# Fitting a minibinder to a strand edge of a DUF3992 protein

An exposed β-strand edge poses a double chemical problem. Its backbone offers hydrogen bonds to almost any partner strand, so a binder must both satisfy them and use side chains to select one alignment. Here the edge belonged to a DUF3992 domain-containing protein from an unclassified Paenibacillus, and the partner was a 93-residue minibinder.

Target sequence: MKCGHKHRRMCRSHPTPLCPPTTNNIILPQPPYIHPPDPPKKHKASYTFDKECCGSILLQGEQSEFQLWELDVLSTQTLTQISIFINDKSTQALEIDVVGITTKHMIVPPGSTVNYIGQSVTAVRVPSQGSDSTYIEGKYVISTTLTMQS

Starting binder: GLTPLEKFEAAAEEIRELFEEGVPEDDPELLARLEELKQPYLDAAKEFFESETGVELEDGDVELEFDGDSISLITTFVEEDGIIIYSITRTIR

Co-folded model of the target and the binder:
Amino acid sequence: MKCGHKHRRMCRSHPTPLCPPTTNNIILPQPPYIHPPDPPKKHKASYTFDKECCGSILLQGEQSEFQLWELDVLSTQTLTQISIFINDKSTQALEIDVVGITTKHMIVPPGSTVNYIGQSVTAVRVPSQGSDSTYIEGKYVISTTLTMQS
Amino acid sequence: GLTPLEKFEAAAEEIRELFEEGVPEDDPELLARLEELKQPYLDAAKEFFESETGVELEDGDVELEFDGDSISLITTFVEEDGIIIYSITRTIR
């Protein structure tokens, strides 16, 4: 899973800037307790993993298309939450594409936080936008829950 | 004429200005004004969501929630791969 880079080279030049995972801890129930343990309850072979990518958005002037985030792992199921906040000092709304089976367009007005929760999201893209007077400042969090079956 | 985004922004600003008057949140007159502004806000929001997503919404698909500092608009719709939840939260203070 790739975190997006901020535009205008505001992403520092780390070769693989990834948001830290919010949690790697998939805690399976531990069956043993003091009296004879029941057999472990067999989960219907499903495990969940949570990943979170976050970053800042800064667009000044005309901006070529770039991706904020891209899914790069194979999974049987994903649930993705995309949260984008645009500061009210921004000169215009931010345009975003949520890429999946179909592409959905979002506009994030200044002073607003937009949330999108859906399945099968494969990328979050900032299409080409802006003009000489454009200033857009914000931040994003993209959270993905991976459900894997065994 | 105004675009769907501009109509939505104007409706949101009208609500924000109501809360800038400095009255208590439980003031009956403020609550009455908010009730008057809710439906125009929902109408503008529905038009905006439809214009941006390409998804036709029904009247019950959009909800307005207010928590004192923010107005949240939440829509839920179904596509081939399941349910999509799309919301906008706007700061009013």
């Amino acid at each position: 899973m790739k975190c997006g880079h901020k535009h205008r080279r505001m992403c520092r030049s780390h070769p693989t800037p990834l948001c830290p995972p919010t949690t790697n801890n998939i805690i399976l129930p531990q069956p043993p307790y003091i009296h004879p343990p029941d057999p472990p309850k067999k989960h219907k072979a499903s495990y969940t993993f949570d990943k979170e990518c976050c970053g800042s958005i800064l667009l000044q002037g005309e901006q070529s298309e770039f991706q904020l985030w891209e899914l790069d792992v194979l999974s049987t199921q994903t649930l993705t939450q995309i949260s984008i906040f645009i500061n009210d000092k921004s000169t215009q709304a931010l345009e975003i594409d949520v890429v999946g089976i179909t592409t959905k367009h979002m506009i994030v007005p200044p002073g607003s936080t937009v949330n999108y929760i859906g399945q099968s999201v494969t990328a979050v893209r900032v299409p080409s936008q802006g003009s000489d007077s454009t200033y857009i400042e914000g931040k994003y969090v993209i959270s993905t829950t991976l459900t894997m079956q065994s | 004429g105004l675009t769907p985004l501009e109509k939505f922004e104007a409706a949101a600003e009208e609500i924000r200005e109501l809360f800038e008057e400095g009255v208590p949140e439980d003031d009956p007159e403020l609550l009455a004004r908010l009730e008057e502004l809710k439906q125009p806000y929902l109408d503008a929001a529905k038009e905006f969501f439809e214009s941006e997503t390409g998804v036709e919404l029904e009247d019950g698909d959009v909800e307005l929630e207010f928590d004192g500092d923010s107005i949240s608009l939440i829509t839920t719709f179904v596509e081939e791969d399941g349910i999509i939840i799309y919301s906008i939260t706007r700061t009013i203070r």

All structures and binding outcomes described here came from computation rather than measurement.

Initially, Ile85, Ser87, Thr89 and Thr91 in the binder's third strand formed backbone hydrogen bonds with target Ile117, Asn115, Thr113 and Gly111, respectively. Two binder helices rested against target Ile107 and Pro109. Each mutant carried one or more swaps in the parent sequence, meaning the best binder up to that point.

## The pairing strand and its surroundings

If p.Leu64Val was made, binding was predicted to be comparable, and the parent sequence was kept. Neither residue at this first-strand position steadily touched the target, although binder Leu5 and Glu9 left target Pro109, and binder Arg90 lost its hydrogen bond to target Ser112.

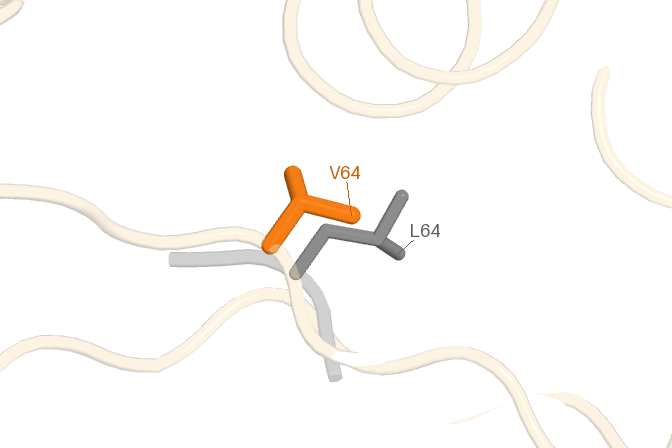
The p.Leu64Val site, old binder overlaid on the new pose, with the old side chain gray, the new orange, and no target residue (blue elsewhere) near enough to draw. Throughout, dashed lines are the polar contacts of just the one model drawn; a bond that most other predictions lack is treated as absent in the text.

Following p.Phe48Met, p.Glu79Asp, p.Ser87Ala and p.Arg90Ser, the target was expected to be bound about as well as before, but in a different pose. Binder residue 48, in the second helix, left target Ile107 for target Phe49, Lys51 and Leu146, while the shortened loop residue 79 lost its salt bridge to target Lys104. Binder Ala87 and Ser90 bonded to the backbone of target Glu52 and Thr48. This relocated mutant was not carried forward.

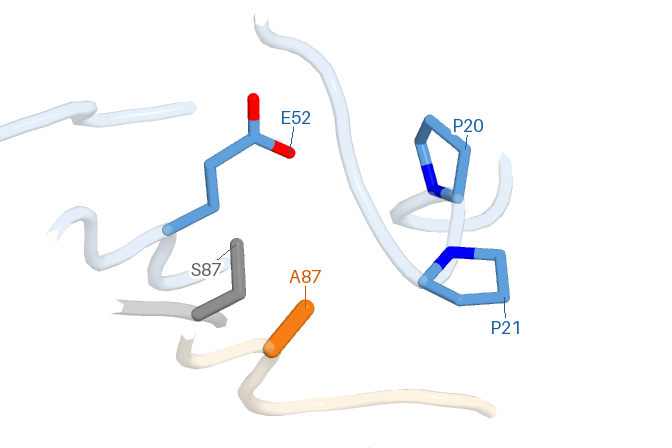
The p.Ser87Ala site with target Pro20, Pro21 and Glu52, old binder overlaid on the new pose.

Modeling suggested that, upon p.Glu79Asp, p.Tyr86Phe and p.Ser87Glu, the binder lost affinity. The swaps shortened the acid that reached target Lys104, removed a hydroxyl from the ring lying against target Met106, Val114 and Tyr116, and added charge opposite target Asn115. No reliable complex emerged to show which mattered.

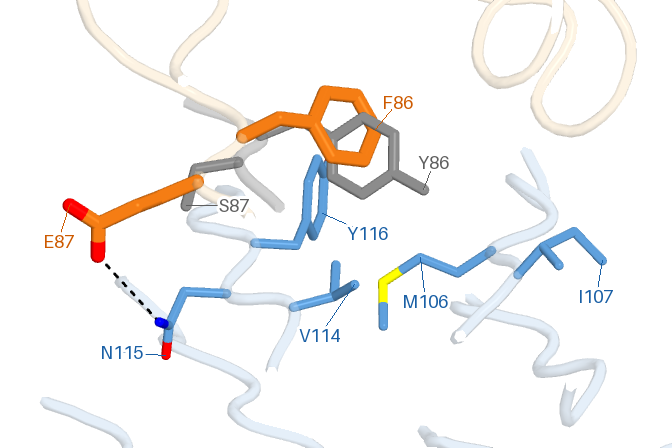
The p.Tyr86Phe and p.Ser87Glu sites with target Met106, Ile107, Val114, Asn115 and Tyr116.

If p.Pro40Glu, p.Glu52Arg, p.Ser87Glu and p.Thr89Asn were combined, predicted binding was poorer. In the binder's second helix, Pro40 had made no lasting contact, whereas Glu52 had leaned on target Ile107. The mutant could not be placed with confidence. Binder Glu87 was shared with the preceding mutant, which made it a suspect without isolating it.

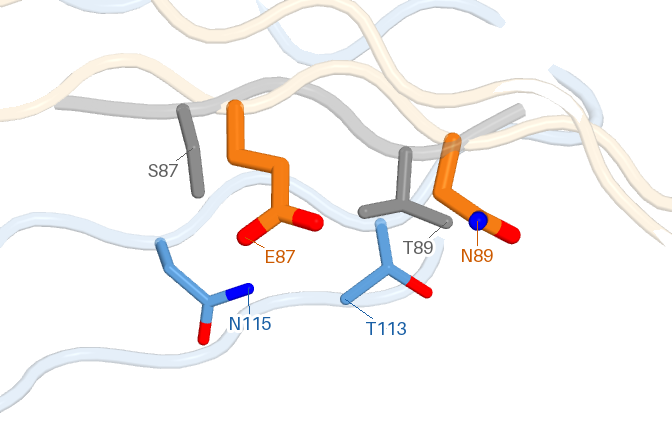
The p.Ser87Glu and p.Thr89Asn sites with target Thr113 and Asn115, mutant overlaid on the earlier pose.

Following p.Ile85Trp, p.Ser87Gln and p.Thr89Leu, computed binding roughly matched that of the parent sequence, which was retained. The strand slipped by two residues: binder Trp85 paired with target Asn115 and binder Gln87 with target Thr113, while binder Leu89 only grazed target Gly111. Because strand side chains alternate faces, such a slip preserves their direction, perhaps explaining the tolerance.

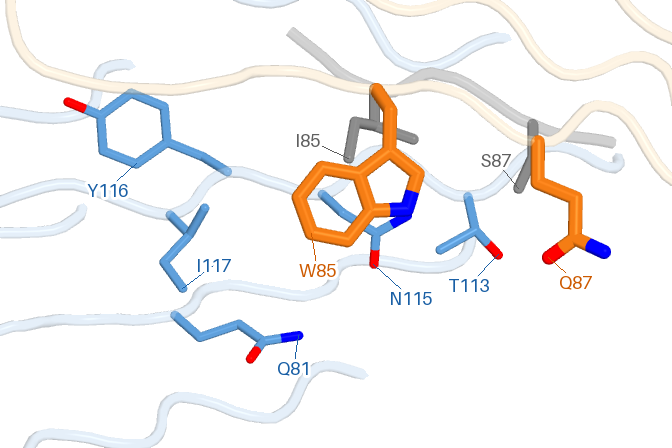
The p.Ile85Trp and p.Ser87Gln sites with target Thr113, Asn115, Tyr116 and Ile117, old binder overlaid on the new pose.

Modeling suggested that, upon p.Glu52Ile, p.Ser87Leu and p.Arg90Gly, affinity fell sharply. Glycine lacked a side chain to replace binder Arg90 beside target Ser112, and it generally destabilizes strands. Without a dependable pose, however, the cause remained open.

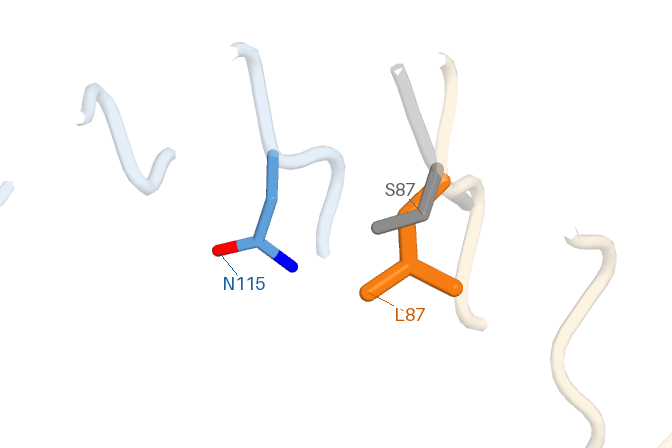
The p.Ser87Leu site with target Asn115.

## The packing face between strand and helix

If p.Pro24Gly, p.Asp59Ser and p.Tyr86Met were made, binding was predicted to be far better, and this mutant became the parent sequence. The two loop positions had no steady target contact before or after. On the binder's strand, Tyr86 had touched target Met106, Val114 and Tyr116, of which Met86 kept only Tyr116.

Meanwhile, binder Phe48, Phe49 and Val55 gained contacts with target Pro109, Val114 and Lys104, respectively. Binder Glu9 lost its packing, Glu79 its salt bridge and Arg90 its hydrogen bond. Flexible methionine may have let the second helix settle against the target, although the loop swaps could also have contributed.

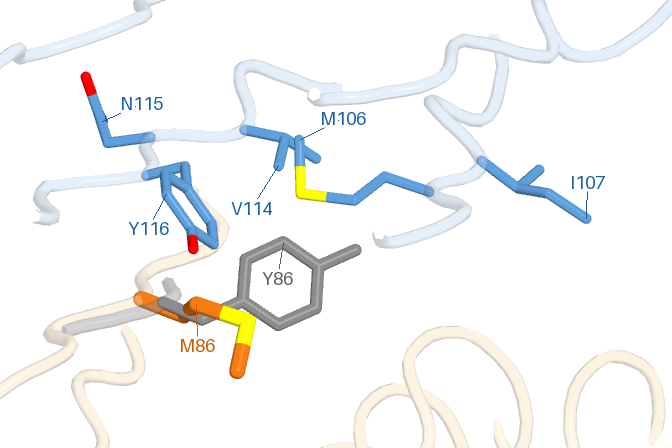
The p.Tyr86Met site with target Met106, Ile107, Val114, Asn115 and Tyr116.

Following p.Ile88Phe, the target was expected to be bound far more weakly. The ring touched the same target residues as isoleucine, Pro109, Ser112 and Val114, but the pose shifted. Binder Ile85 lost its backbone bond to target Ile117, and binder Met86 left target Tyr116. The extra bulk probably levered that end of the strand away.

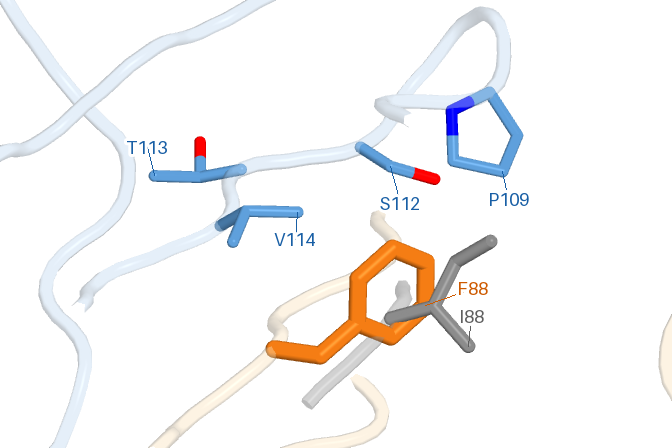
The p.Ile88Phe site with target Pro109, Ser112, Thr113 and Val114.

Modeling suggested that, upon p.Phe48Trp, p.Thr53Asn, p.Ile84Thr and p.Arg90Gln, the binder lost much affinity. In its second helix, Trp48 kept target Ile107 but not Pro109, and binder Phe49 left target Val114. Binder Thr84 still met target Tyr116, and binder residue 90 remained marginal. New contacts, including a hydrogen bond from binder Asn53 to the target His105 backbone, apparently did not compensate for the disturbed packing.

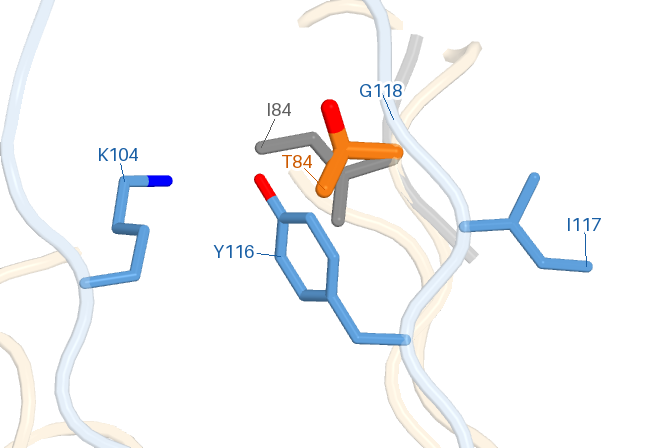
The p.Ile84Thr site with target Lys104, Tyr116, Ile117 and Gly118.

If p.Glu52Ser was made alone, predicted binding was better, and the swap entered the parent sequence. Serine preserved the second helix's contact with target Ile107 and added a hydrogen bond to the target His105 backbone. A short hydroxyl side chain plausibly suited this close approach, satisfying a backbone group without holding a charge beside a nonpolar residue.

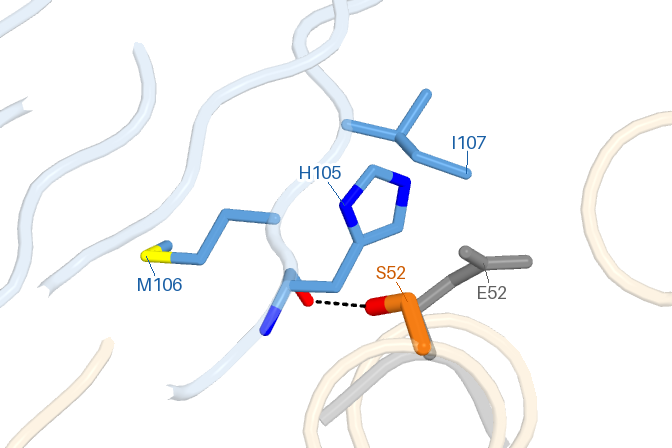
The p.Glu52Ser site with target His105, Met106 and Ile107.

Following p.Leu5Ile, p.Ser52Thr, p.Ile85Leu and p.Ile88Thr, computed binding was far weaker. Binder residue 5, in the first helix, left target Pro109, and binder Thr52 lacked the bond to target His105. On the binder's strand, Leu85 no longer paired with target Ile117, and the more polar Thr88 made no steady contact. Seemingly modest swaps had together loosened several anchors.

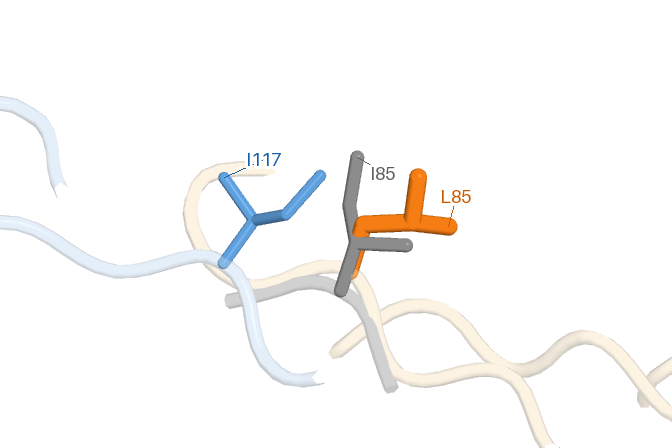
The p.Ile85Leu site with target Ile117.

## The ends of the strand and the nearby loops

Modeling suggested that, upon p.Ser52Gln, p.Thr53Asp, p.Ser87Asn and p.Arg90Lys, affinity dropped steeply. Binder Gln52 still bonded to target His105, but binder Asp53 lost the backbone pairing that threonine had made there. Binder Asn87 slipped from target Asn115 to Thr113, and binder Lys90 found no steady partner. This slip cost packing by binder Val55, Met86 and Ile88, a likely part of the penalty.

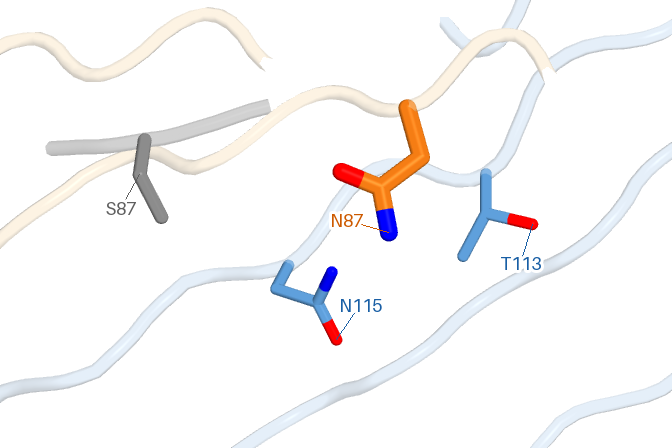
The p.Ser87Asn site with target Thr113 and Asn115, old binder overlaid on the new pose.

If p.Arg90His was made, binding was expected to be comparable, and arginine stayed. In this parent sequence, binder Arg90 once more formed a hydrogen bond with target Ser112. Histidine did the same, suggesting that arginine's length and full charge were dispensable.

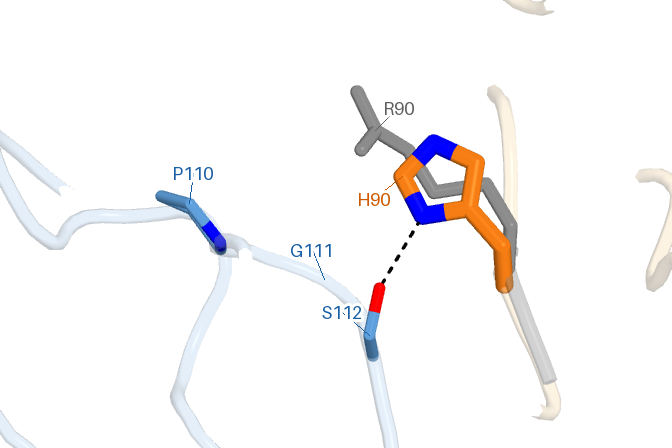
The p.Arg90His site with target Pro110, Gly111 and Ser112, old binder overlaid on the new pose.

Following the loop swaps p.Val55Ile, p.Leu57Phe and p.Ile84Pro, predicted binding was about the same, and none was adopted. The larger binder Ile55 reached target Tyr116 as well as Lys104, while binder Pro84 gave up both, so one loop may have covered for the other. Binder Phe57 had no steady contact. Elsewhere, binder Met86 gained target Met106, and binder Thr91 lost its pairing with target Gly111.

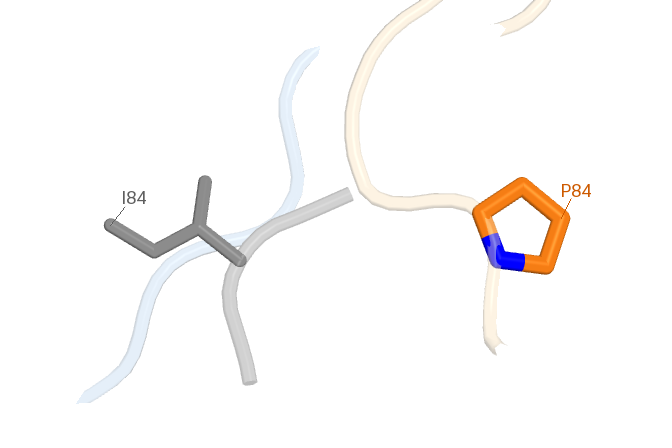
The p.Ile84Pro site, old binder overlaid on the new pose, with no target residue near enough to draw.

Modeling suggested that, upon p.Ser52Phe, p.Ile84Glu and p.Thr89Asp, the binder suffered a large loss of affinity. Binder Glu84 gained a salt bridge to target Lys104 and a hydrogen bond to target Tyr116, and binder Asp89 kept its backbone pairing. However, binder Phe52 lost the hydrogen bond to target His105, and binder Leu5 left target Pro109. Stripping water from the new carboxylates may have added to the cost.

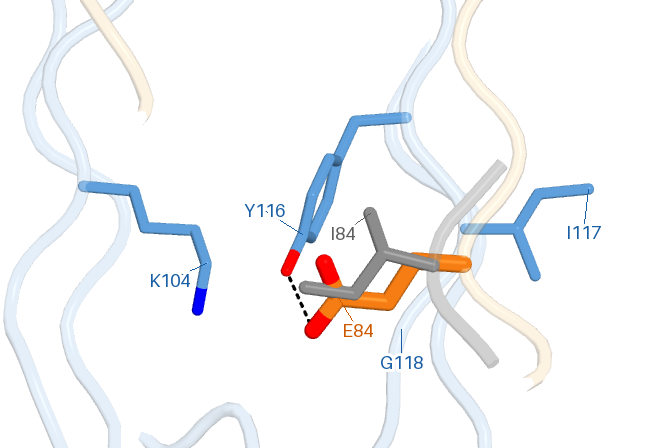
The p.Ile84Glu site with target Lys104, Tyr116, Ile117 and Gly118.

If p.Leu5Met, p.Ile85Val and p.Arg90Met were combined, computed binding was far poorer. The replaced residues had engaged target Pro109, Ile117 and Ser112, respectively. Methionine lacked arginine's side-chain hydrogen-bond donors, but the mutant's placement was too uncertain for contacts to explain the loss.

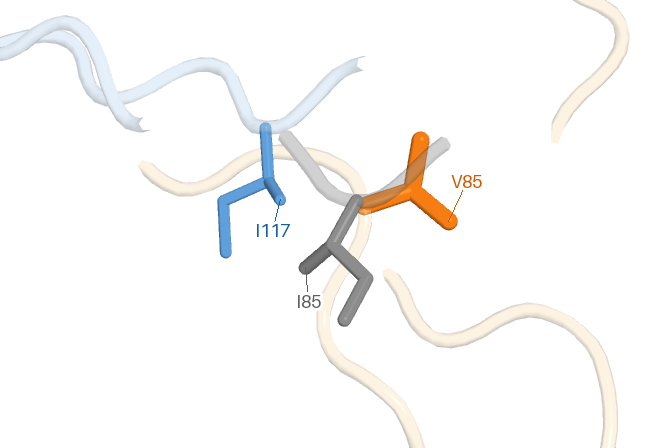
The p.Ile85Val site with target Ile117.

Following p.Leu57Phe, p.Glu58Ala, p.Asp61Ile and p.Arg90Lys, the target was predicted to be bound better, and all four swaps were kept. The first three, in a loop and the first strand, removed two negative charges and made no steady target contact. Binder Lys90 retained the bond to target Ser112 and added one to the target Pro110 backbone, while binder Met86 gained target Met106. Lysine's amine plausibly suited a backbone carbonyl, but it was never tested alone and had found no partner in the earlier slipped pose.

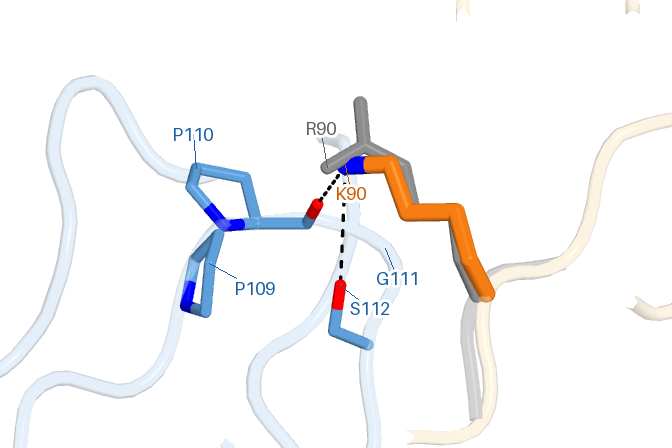
The p.Arg90Lys site with target Pro109, Pro110, Gly111 and Ser112.

## The interface as a whole

This last mutant was the best overall, with far better predicted binding than the starting binder. It carried p.Pro24Gly, p.Glu52Ser, p.Leu57Phe, p.Glu58Ala, p.Asp59Ser, p.Asp61Ile, p.Tyr86Met and p.Arg90Lys.

Final binder: GLTPLEKFEAAAEEIRELFEEGVGEDDPELLARLEELKQPYLDAAKEFFESSTGVEFASGIVELEFDGDSISLITTFVEEDGIIIMSITKTIR

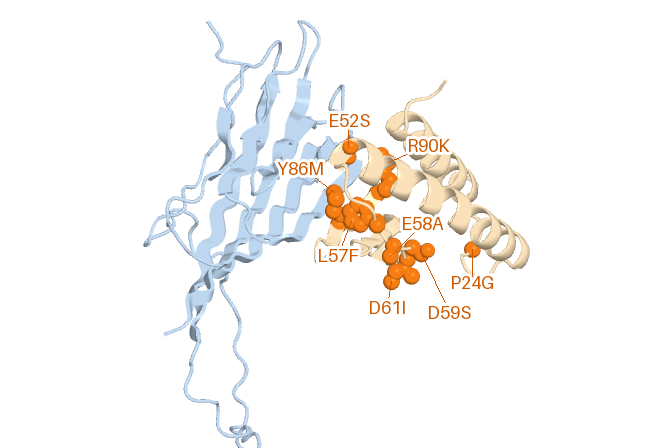
The final complex, with the target pale blue, the binder pale orange and side chains that differ from the start as orange spheres.

The predictions favored a binder strand whose residues 85, 87, 89 and 91 paired with the backbone of target Ile117, Asn115, Thr113 and Gly111. Between them sat moderately sized nonpolar side chains: binder Met86 against target Met106 and Tyr116, and binder Ile88 against target Pro109, Ser112 and Val114. Binder Leu5, Phe48, Phe49, Val55 and Ile84 extended this packing.

At the margins, the favored design had small polar residues, binder Ser52 and Thr53, at the target His105 backbone, and a hydrogen-bonding side chain at binder position 90 beside target Ser112. Single swaps supported serine at binder position 52 and argued against an aromatic ring at 88. Combined swaps, less decisively, argued against glutamate at 87, larger replacements for Ser52, and giving up nonpolar packing in exchange for a salt bridge to target Lys104.